# Reading an antibody interface on a Deinococcus acetyltransferase

The target is an N-acetyltransferase domain-containing protein from Deinococcus, possibly just one domain of it. The site spans a helical face, the C-terminal stretch of the chain, and neighbouring strands and loops.

Target sequence: MLRRHWLTVMAGVGPDFLRLGIEEDGRLIGYTDLADLTRTSGEFGIALGDPAAWGQGRGTRAGRLMLAHAFGPLGLLEVRAEVHAPNARSHALMRRLGFVRAGEGEPDLYRGERVPVWRYHLTRDAFTF

The binder is an antibody Fv, starting from: VH: EVQLVQSGAEVKKPGASVKVSCKASGYTSTNYVIYWVRQAPGQGLEWIGEIRTSNGFTNFNEKFKSRATLTVDTSTSTAYLELSSLRSEDTAVYYCARGFGFAYWGQGTLVTVSS VL: DIQMTQSPSSLSASVGDRVTITCKASQNIIFLLAWFQQKPGKAPKGLIRSANVLESGVPSRFSGSGSGTDFTLTISSLQPEDFATYYCQQNFEPPYTFGQGTKVEIK

This is the structural model for those sequences.
């Protein structure tokens, strides 16, 4: 059984932005954030810097912790996310977190190329830990 | 107003199966989670499992995983719990619930298993 | 599995009393703790999610506090309609588990 400390002390600070560091066994392995925060909504983001953390459920657990914070203490009603179309790992993560596709966003750079961006949406009622 | 309305009481013999329905009304979203919880007479609450209606993903209490099946009919907004190989200790009120924190509950379905 | 232990198992109190019920988790569940009220013959009703967030329509005399392993439900001024059994539940790690319940009786 791995001991993990999810979503710890590294917060980005601003009236509409929150960033928390993802720690495992005392090591920072990535971050998750809520951007464009209003009283009722925000945009979820997550990044894992350590390739060894990929595909081991770490993103799912960290994402669930941030979303629980968003829908619980912060009282948000809905959260959105954007994923570059070729990023299969992030699409799988969105599905595991319970997001559904809600459209297409502005094209953006991904590994040096402009690619389509998918928009995802999750409501508080649809969230489960 | 959102409501969860469950099917009526069932009486079963040991070894049989039961299928309990939970119809969501007053809610137009197709992306939510239905939780299933039971309560034996005079006892506490026990989580059975859950299903996400948008994609059919399930998660189960290991105690029930081999005997429980969760399904959803999105055209009728109805979730189903099927529990097989019933035993007398499966006698309980079965509830569906939804919302973060299990905020909203159906009225319950009594399942009685007796020989 | 995470064990949830409530105290007390039952209590009697008068209308107007302040009532406190505690819930202990066998391991850290951060704030992923819910409280429910159940009246005889009825389904549970959600009171509090995420340790301290009141569900819609729940009277302000109900409050929750705590984090980690120790949690408290408080009814600041008990009303006749508050006699019921109260349950805590962790939703941090499957299987999601409930406390054994606290029965509150009105004198």
């Amino acid at each position: 059984m791995l001991r993990r400390h999810w979503l710890t002390v590294m917060a980005g600070v601003g009236p509409d932005f929150l960033r928390l560091g993802i720690e495992e066994d005392g090591r920072l392995i990535g971050y998750t954030d809520l951007a464009d925060l209003t009283r009722t909504s925000g945009e979820f983001g997550i990044a894992l810097g350590d390739p060894a953390a990929w595909g081991q459920g770490r993103g799912t657990r960290a994402g669930r912790l941030m979303l629980a914070h968003a829908f619980g203490p912060l009282g948000l009603l809905e959260v959105r996310a954007e994923v570059h179309a070729p990023n299969a790992r992030s699409h799988a993560l969105m599905r595991r977190l319970g997001f559904v596709r809600a459209g297409e966003g502005e094209p953006d750079l991904y590994r040096g190329e402009r690619v389509p961006v998918w928009r995802y949406h999750l409501t508080r009622d649809a969230f489960t830990f | 107003e959102v409501q969860l309305v469950q099917s009526g009481a069932e009486v079963k013999k040991p070894g049989a199966s039961v299928k309990v329905s939970c119809k969501a009304s007053g809610y137009t979203s197709t992306n939510y989670v239905i939780y299933w919880v039971r309560q034996a007479p005079g006892q506490g609450l026990e989580w059975i499992g859950e299903i996400r209606t948008s994609n059919g993903f399930t998660n189960f209490n290991e105690k029930f995983k081999s005997r429980a099946t969760l399904t959803v009919d999105t055209s009728t907004s109805t979730a189903y719990l099927e529990l097989s190989s019933l035993r007398s200790e499966d006698t309980a009120v079965y509830y569906c619930a939804r919302g973060f924190g299990f905020a909203y509950w159906g009225q319950g379905t009594l399942v009685t298993v007796s020989s | 599995d995470i064990q949830m232990t409530q105290s007390p198992s039952s209590l009697s109190a008068s209308v107007g009393d302040r009532v406190t019920i505690t819930c202990k988790a066998s391991q850290n569940i951060i704030f992923l703790l819910a409280w429910f009220q159940q009246k005889p013959g009825k389904a549970p009703k959600g009171l509090i999610r995420s340790a301290n967030v009141l569900e819609s329509g729940v009277p302000s005399r109900f409050s929750g506090s705590g984090s980690g392993t120790d949690f408290t439900l408080t009814i600041s001024s008990l009303q006749p309609e508050d006699f019921a059994t109260y349950y805590c539940q962790q939703n941090f790690e499957p299987p999601y588990t409930f406390g054994q319940g606290t029965k509150v009786e009105i004198k």

Nothing here comes from the lab: structures and outcomes alike are computed. Numbering runs sequentially along each chain. Binder residues are marked heavy or light, and all others belong to the target. Each mutant is compared with the parent, the best design so far, which stays in place unless a mutation is carried forward.

## The heavy-chain loops

Problem: What does heavy N31->E do in CDR-H1?

Solution: Predicted affinity is about unchanged. The asparagine hydrogen-bonds to the G98 backbone and rests against V100. The glutamate mutant gives up both, and heavy Y35 loses its bond to T128. In exchange, the backbone of heavy E31 bonds to T123, heavy V33 pairs backbones with D125, and heavy Y32 leans on D125. The gains seem to offset the losses.

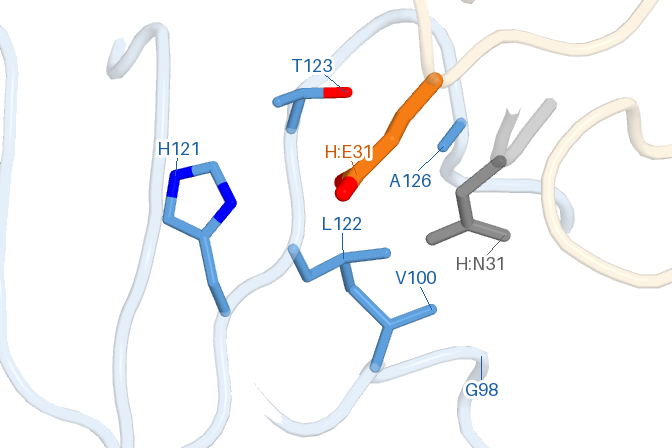
Heavy N31->E near G98, V100 and T123, with the old side chain gray, the new one orange and the target's residues blue. Each close-up shows one of several predicted models, with close polar atoms joined by dashes; the text follows the consensus of the predictions, so the two can differ.

Problem: How does heavy N31->S fare at the same position?

Solution: Predicted affinity is far lower. Serine only grazes G98, V100, T123 and A126. It is probably too short to make asparagine's hydrogen bond, and the compensating backbone bonds seen with glutamate do not appear.

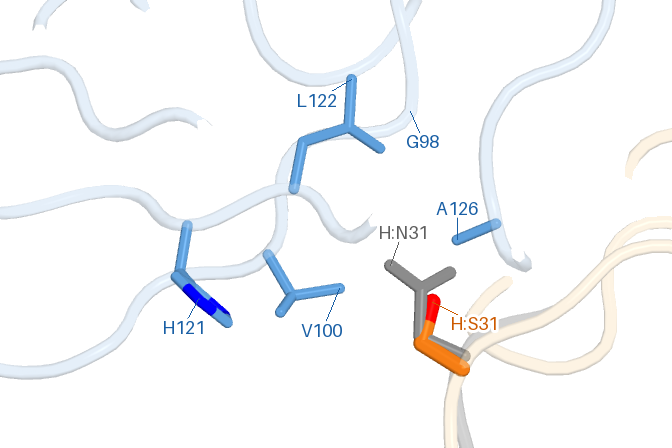
Heavy N31->S beside G98, V100 and A126.

Problem: What follows from heavy R52->V in CDR-H2?

Solution: The mutation is predicted to be very harmful. The arginine lies against G98 and hydrogen-bonds to the A126 backbone, linking two separate stretches of the target. Valine has neither the reach nor a side-chain donor, a likely cause, though the mutant cannot be placed reliably enough to check.

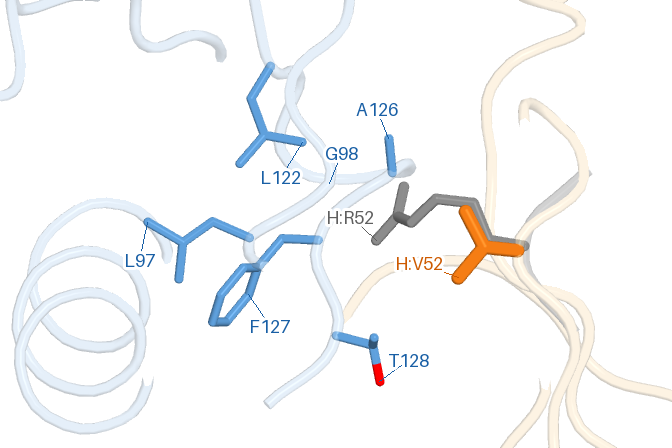
Heavy R52->V laid onto the parent's pose, near G98, A126 and T128.

Problem: In CDR-H3, what is the effect of heavy F100->I?

Solution: Predicted affinity is lower. The phenylalanine nestles among A68, F71, R124 and F127, whereas isoleucine keeps only R124. Both are hydrophobic, so the loss suggests that this pocket needs the length and flat face of a ring.

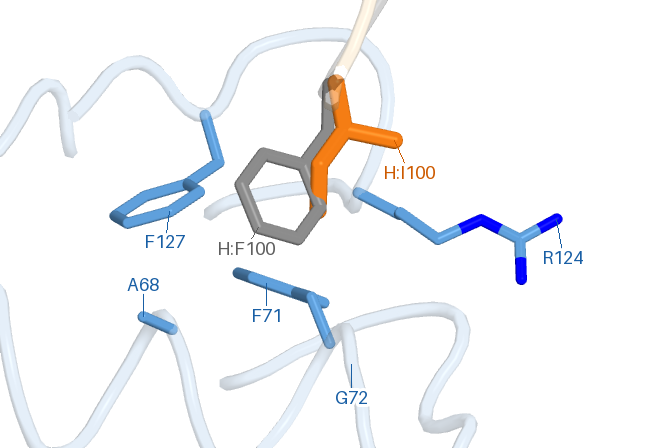
Heavy F100->I among A68, F71, R124 and F127.

## The light chain and the helical face

Problem: What happens with light S50->R in CDR-L2?

Solution: Predicted affinity drops sharply. The serine sits against G72, and since glycine has no side chain, that means lying close to the target's backbone. Arginine may simply not fit, and it adds positive charge next to light R49. Both ideas are tentative, because the mutant has no dependable modelled pose.

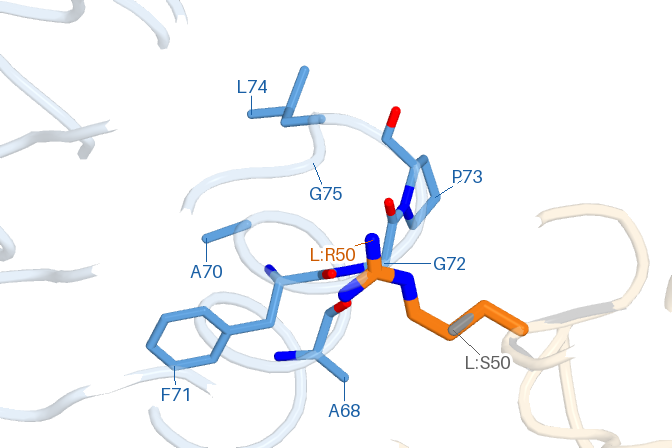
Light S50->R laid onto the parent's pose, facing F71, G72 and P73.

Problem: How does the interface take light L32->F in CDR-L1?

Solution: It is predicted to be harmful. The leucine touches A68 and F129, and phenylalanine keeps both while adding L65. Heavy F100 and light N91 now reach F129 too, but light F92 loses it. The larger ring may crowd its neighbours into a poorer arrangement, so extra contact need not mean a better fit.

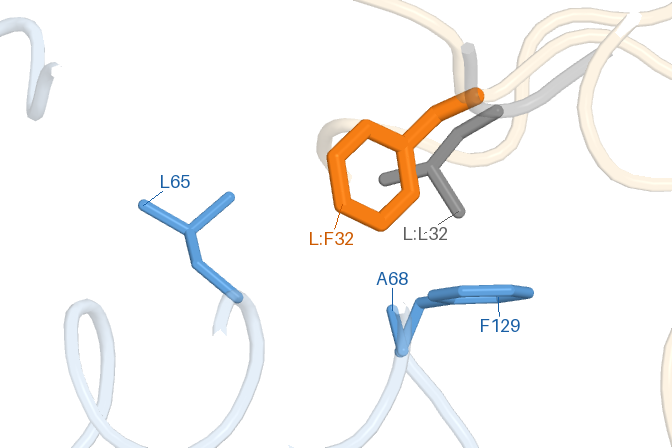
Light L32->F next to L65, A68 and F129.

Problem: And what about light L32->I?

Solution: This swap is predicted to be harmless, with no gain either. Isoleucine lets go of A68 but holds F129. Read alongside the phenylalanine mutant, it suggests that a medium-sized aliphatic side chain against F129 is enough here.

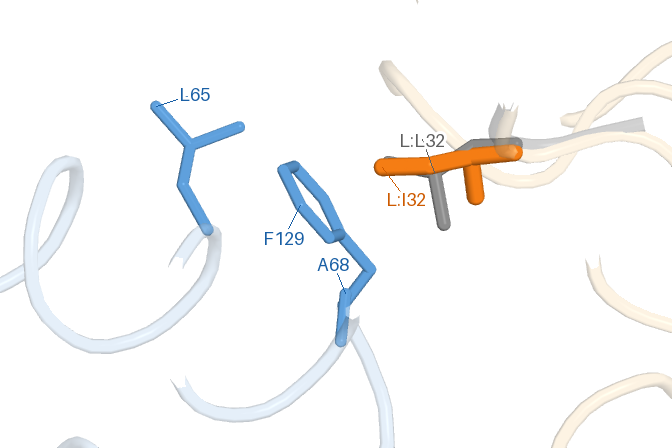
Light L32->I near A68 and F129.

Problem: Where does light F92->M, in CDR-L3, leave the design?

Solution: Predicted affinity stays about level. The phenylalanine touches R61 and F129, and methionine retains only F129. A flexible hydrophobic side chain apparently covers F129 adequately, and the R61 contact seems dispensable.

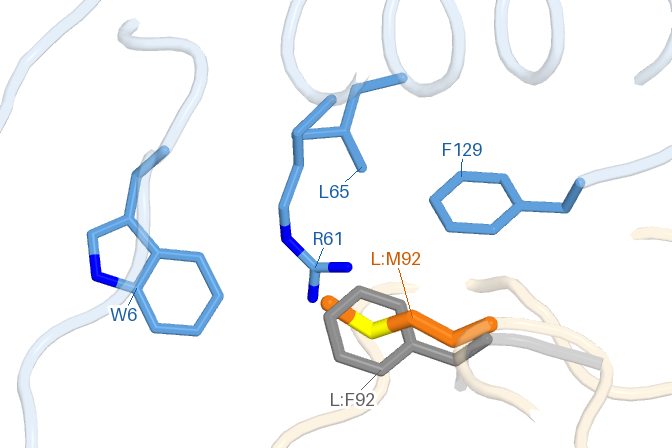
Light F92->M near R61 and F129.

## The heavy and light flanks of the site

Problem: Back in CDR-H1, what does heavy N31->K do?

Solution: Predicted affinity is much lower. No trustworthy pose emerges, so the fate of asparagine's contacts with G98 and V100 is unknown. Length alone is an unlikely cause, since glutamate is tolerated. Lysine's positive charge may suit this spot poorly, or it may lack the alternative fit that glutamate finds.

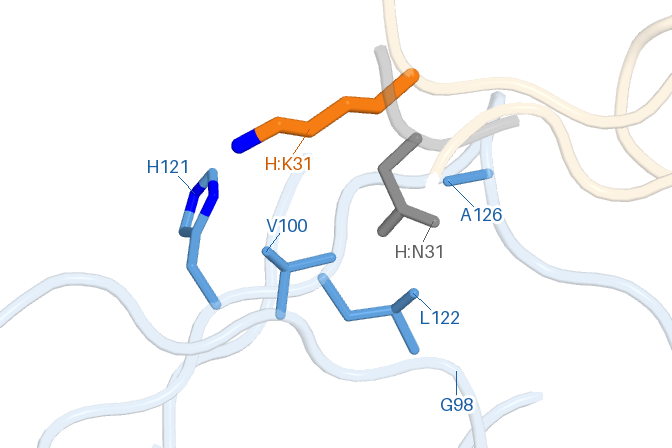
Heavy N31->K in the vicinity of G98, V100 and A126.

Problem: In CDR-L1, how does light F31->L compare?

Solution: The mutation is predicted to be harmful. The phenylalanine spreads over A68, H69 and P73, while leucine merely brushes P73. Light F92 picks up L65 and light Y96 packs against F129, without making up the difference. Aromatic rings stack well on histidine and proline, which probably explains the preference.

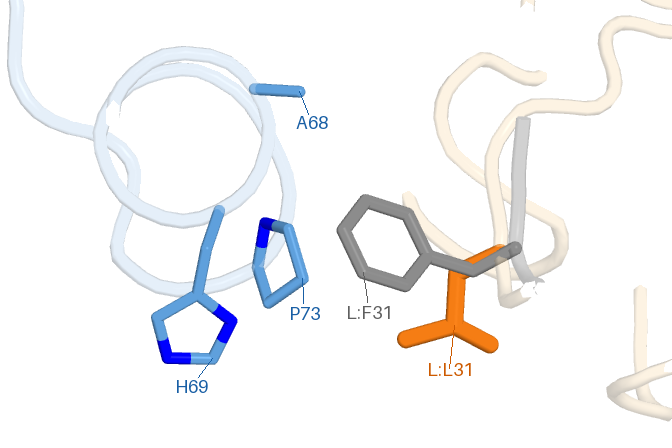
Light F31->L over A68, H69 and P73.

Problem: What comes of heavy R52->L in CDR-H2?

Solution: Predicted affinity is lower, though the fall is smaller than with valine. Leucine touches G98 and A126 but cannot make arginine's hydrogen bond to the A126 backbone. Heavy V33 gains a backbone pairing with D125, which does not rescue the mutant. Together, the two substitutions suggest that reach preserves some of the fit and that the polar tip matters as well.

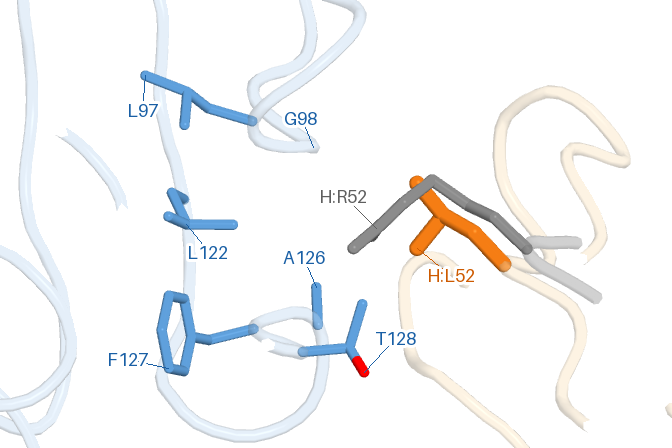
Heavy R52->L near G98 and A126.

## Along the target's C-terminal stretch

Problem: What is the effect of heavy R98->K, at the base of CDR-H3?

Solution: It is predicted to be neutral. Arginine forms a salt bridge with D125, and so does lysine. The positive charge appears to count for more than the shape of the group carrying it.

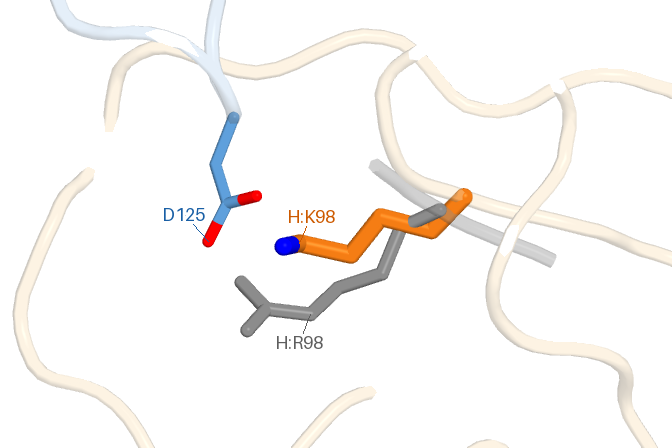
Heavy R98->K opposite D125.

Problem: What does light P94->K do in CDR-L3?

Solution: Predicted affinity is higher, and the mutation is carried forward into a new parent. The proline has no stable contact with the target, and lysine only skims F129, but light Y96 gains a hydrogen bond to T128. Removing proline may let the loop settle differently, or lysine may favor the carboxylate that ends the modelled chain at F129. The contacts do not decide between these readings.

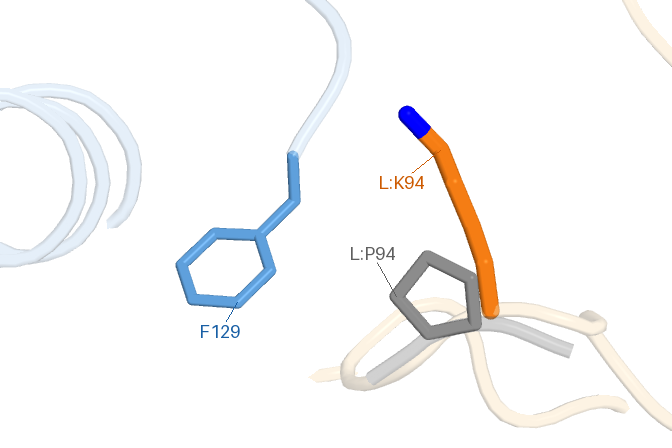
Light P94->K beside F129.

Problem: On this parent, how does heavy G99->R fare in CDR-H3?

Solution: Predicted affinity hardly moves. Glycine just grazes D125. Arginine forms a salt bridge with it, and new bonds join heavy V33 and Y35 to the target's backbone. However, the arginine also presses against the like-charged R124, which heavy F100 no longer packs against. Attraction and repulsion plausibly cancel.

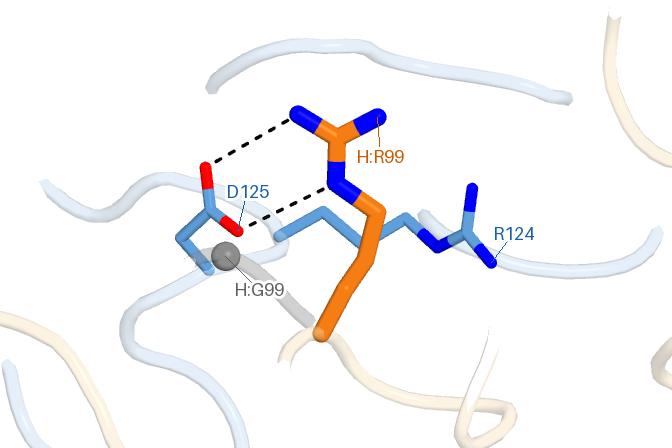
Heavy G99->R next to R124 and D125.

Problem: In the framework, what happens with light R49->W?

Solution: The change is predicted to be harmless but no improvement. The arginine lies against R124 despite their shared charge. Tryptophan keeps that packing, removes the repulsion and adds G72. The contacts do not explain why this brings no benefit.

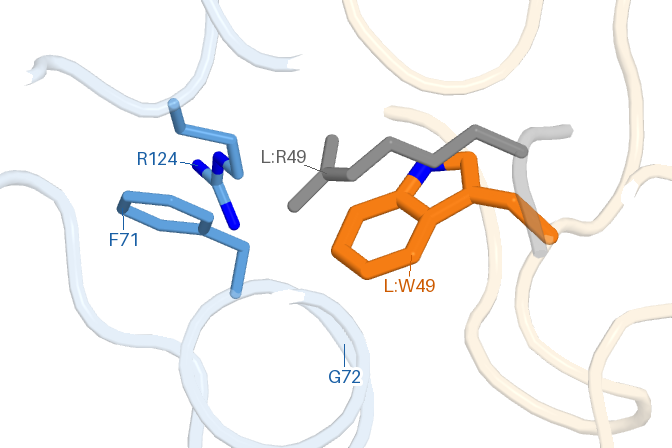
Light R49->W near F71, G72 and R124.

Problem: What follows from heavy A103->P in CDR-H3?

Solution: It is predicted to be helpful, and it is carried forward. Alanine makes no lasting contact, whereas proline packs against R124. Heavy F100 trades its own packing on R124 for a backbone-to-backbone hydrogen bond with it, and heavy V33 pairs with D125 and touches A126. Proline's rigid ring may hold the loop in a shape that suits this stretch. The heavy V33 pairing also appears in mutants that bring no gain, so it is unlikely to be the whole reason.

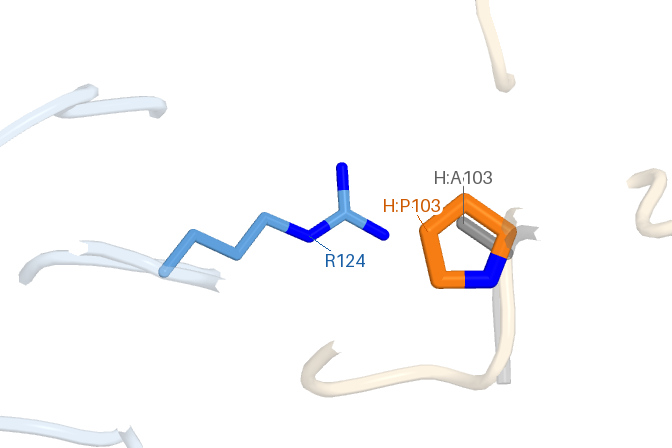
Heavy A103->P beside R124, with the old binder laid onto the new pose.

## The assembled interface

The best design combines light P94->K and heavy A103->P. Its predicted affinity is far higher than that of the starting design, and its interface is modelled with confidence. Here light K94 hydrogen-bonds to T128 and the F129 backbone, while light E55 forms a salt bridge with R124.

Final sequences: VH: EVQLVQSGAEVKKPGASVKVSCKASGYTSTNYVIYWVRQAPGQGLEWIGEIRTSNGFTNFNEKFKSRATLTVDTSTSTAYLELSSLRSEDTAVYYCARGFGFPYWGQGTLVTVSS VL: DIQMTQSPSSLSASVGDRVTITCKASQNIIFLLAWFQQKPGKAPKGLIRSANVLESGVPSRFSGSGSGTDFTLTISSLQPEDFATYYCQQNFEKPYTFGQGTKVEIK

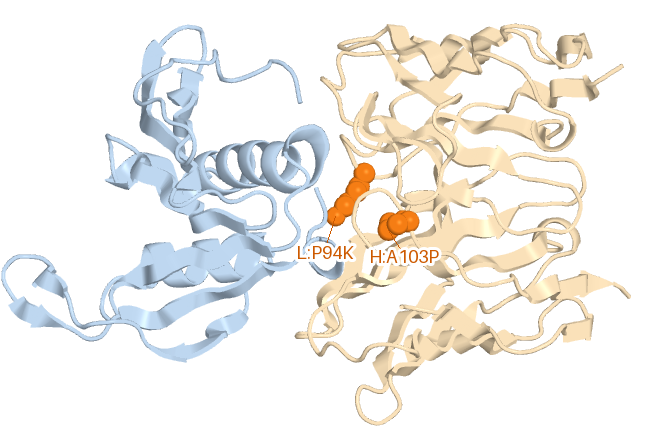
The whole final complex, with the target pale blue, the binder pale orange and the side chains that differ from the start as orange spheres.

## What this target wants

On the helical face, the predictions favor aromatic rings: heavy F100 in the pocket formed by A68, F71 and F127, and light F31 across A68, H69 and P73. F129 is less selective about its hydrophobic partners, accepting leucine or isoleucine at light 32 and phenylalanine or methionine at light 92.

From R124 to F129, and at nearby G98, the predictions favor polar contacts, many of them to the backbone. That means a long hydrogen-bond donor at heavy 52, asparagine or glutamate at heavy 31, and a positive charge at heavy 98 facing D125. The predicted gains come from positions that start with no steady contact, through lysine at light 94 and proline at heavy 103.

The predictions argue against aliphatic replacements for heavy R52, heavy F100 or light F31, and against serine or lysine at heavy 31. Added bulk is also disfavored at light 32 and at light 50, where a small side chain seems best suited to G72.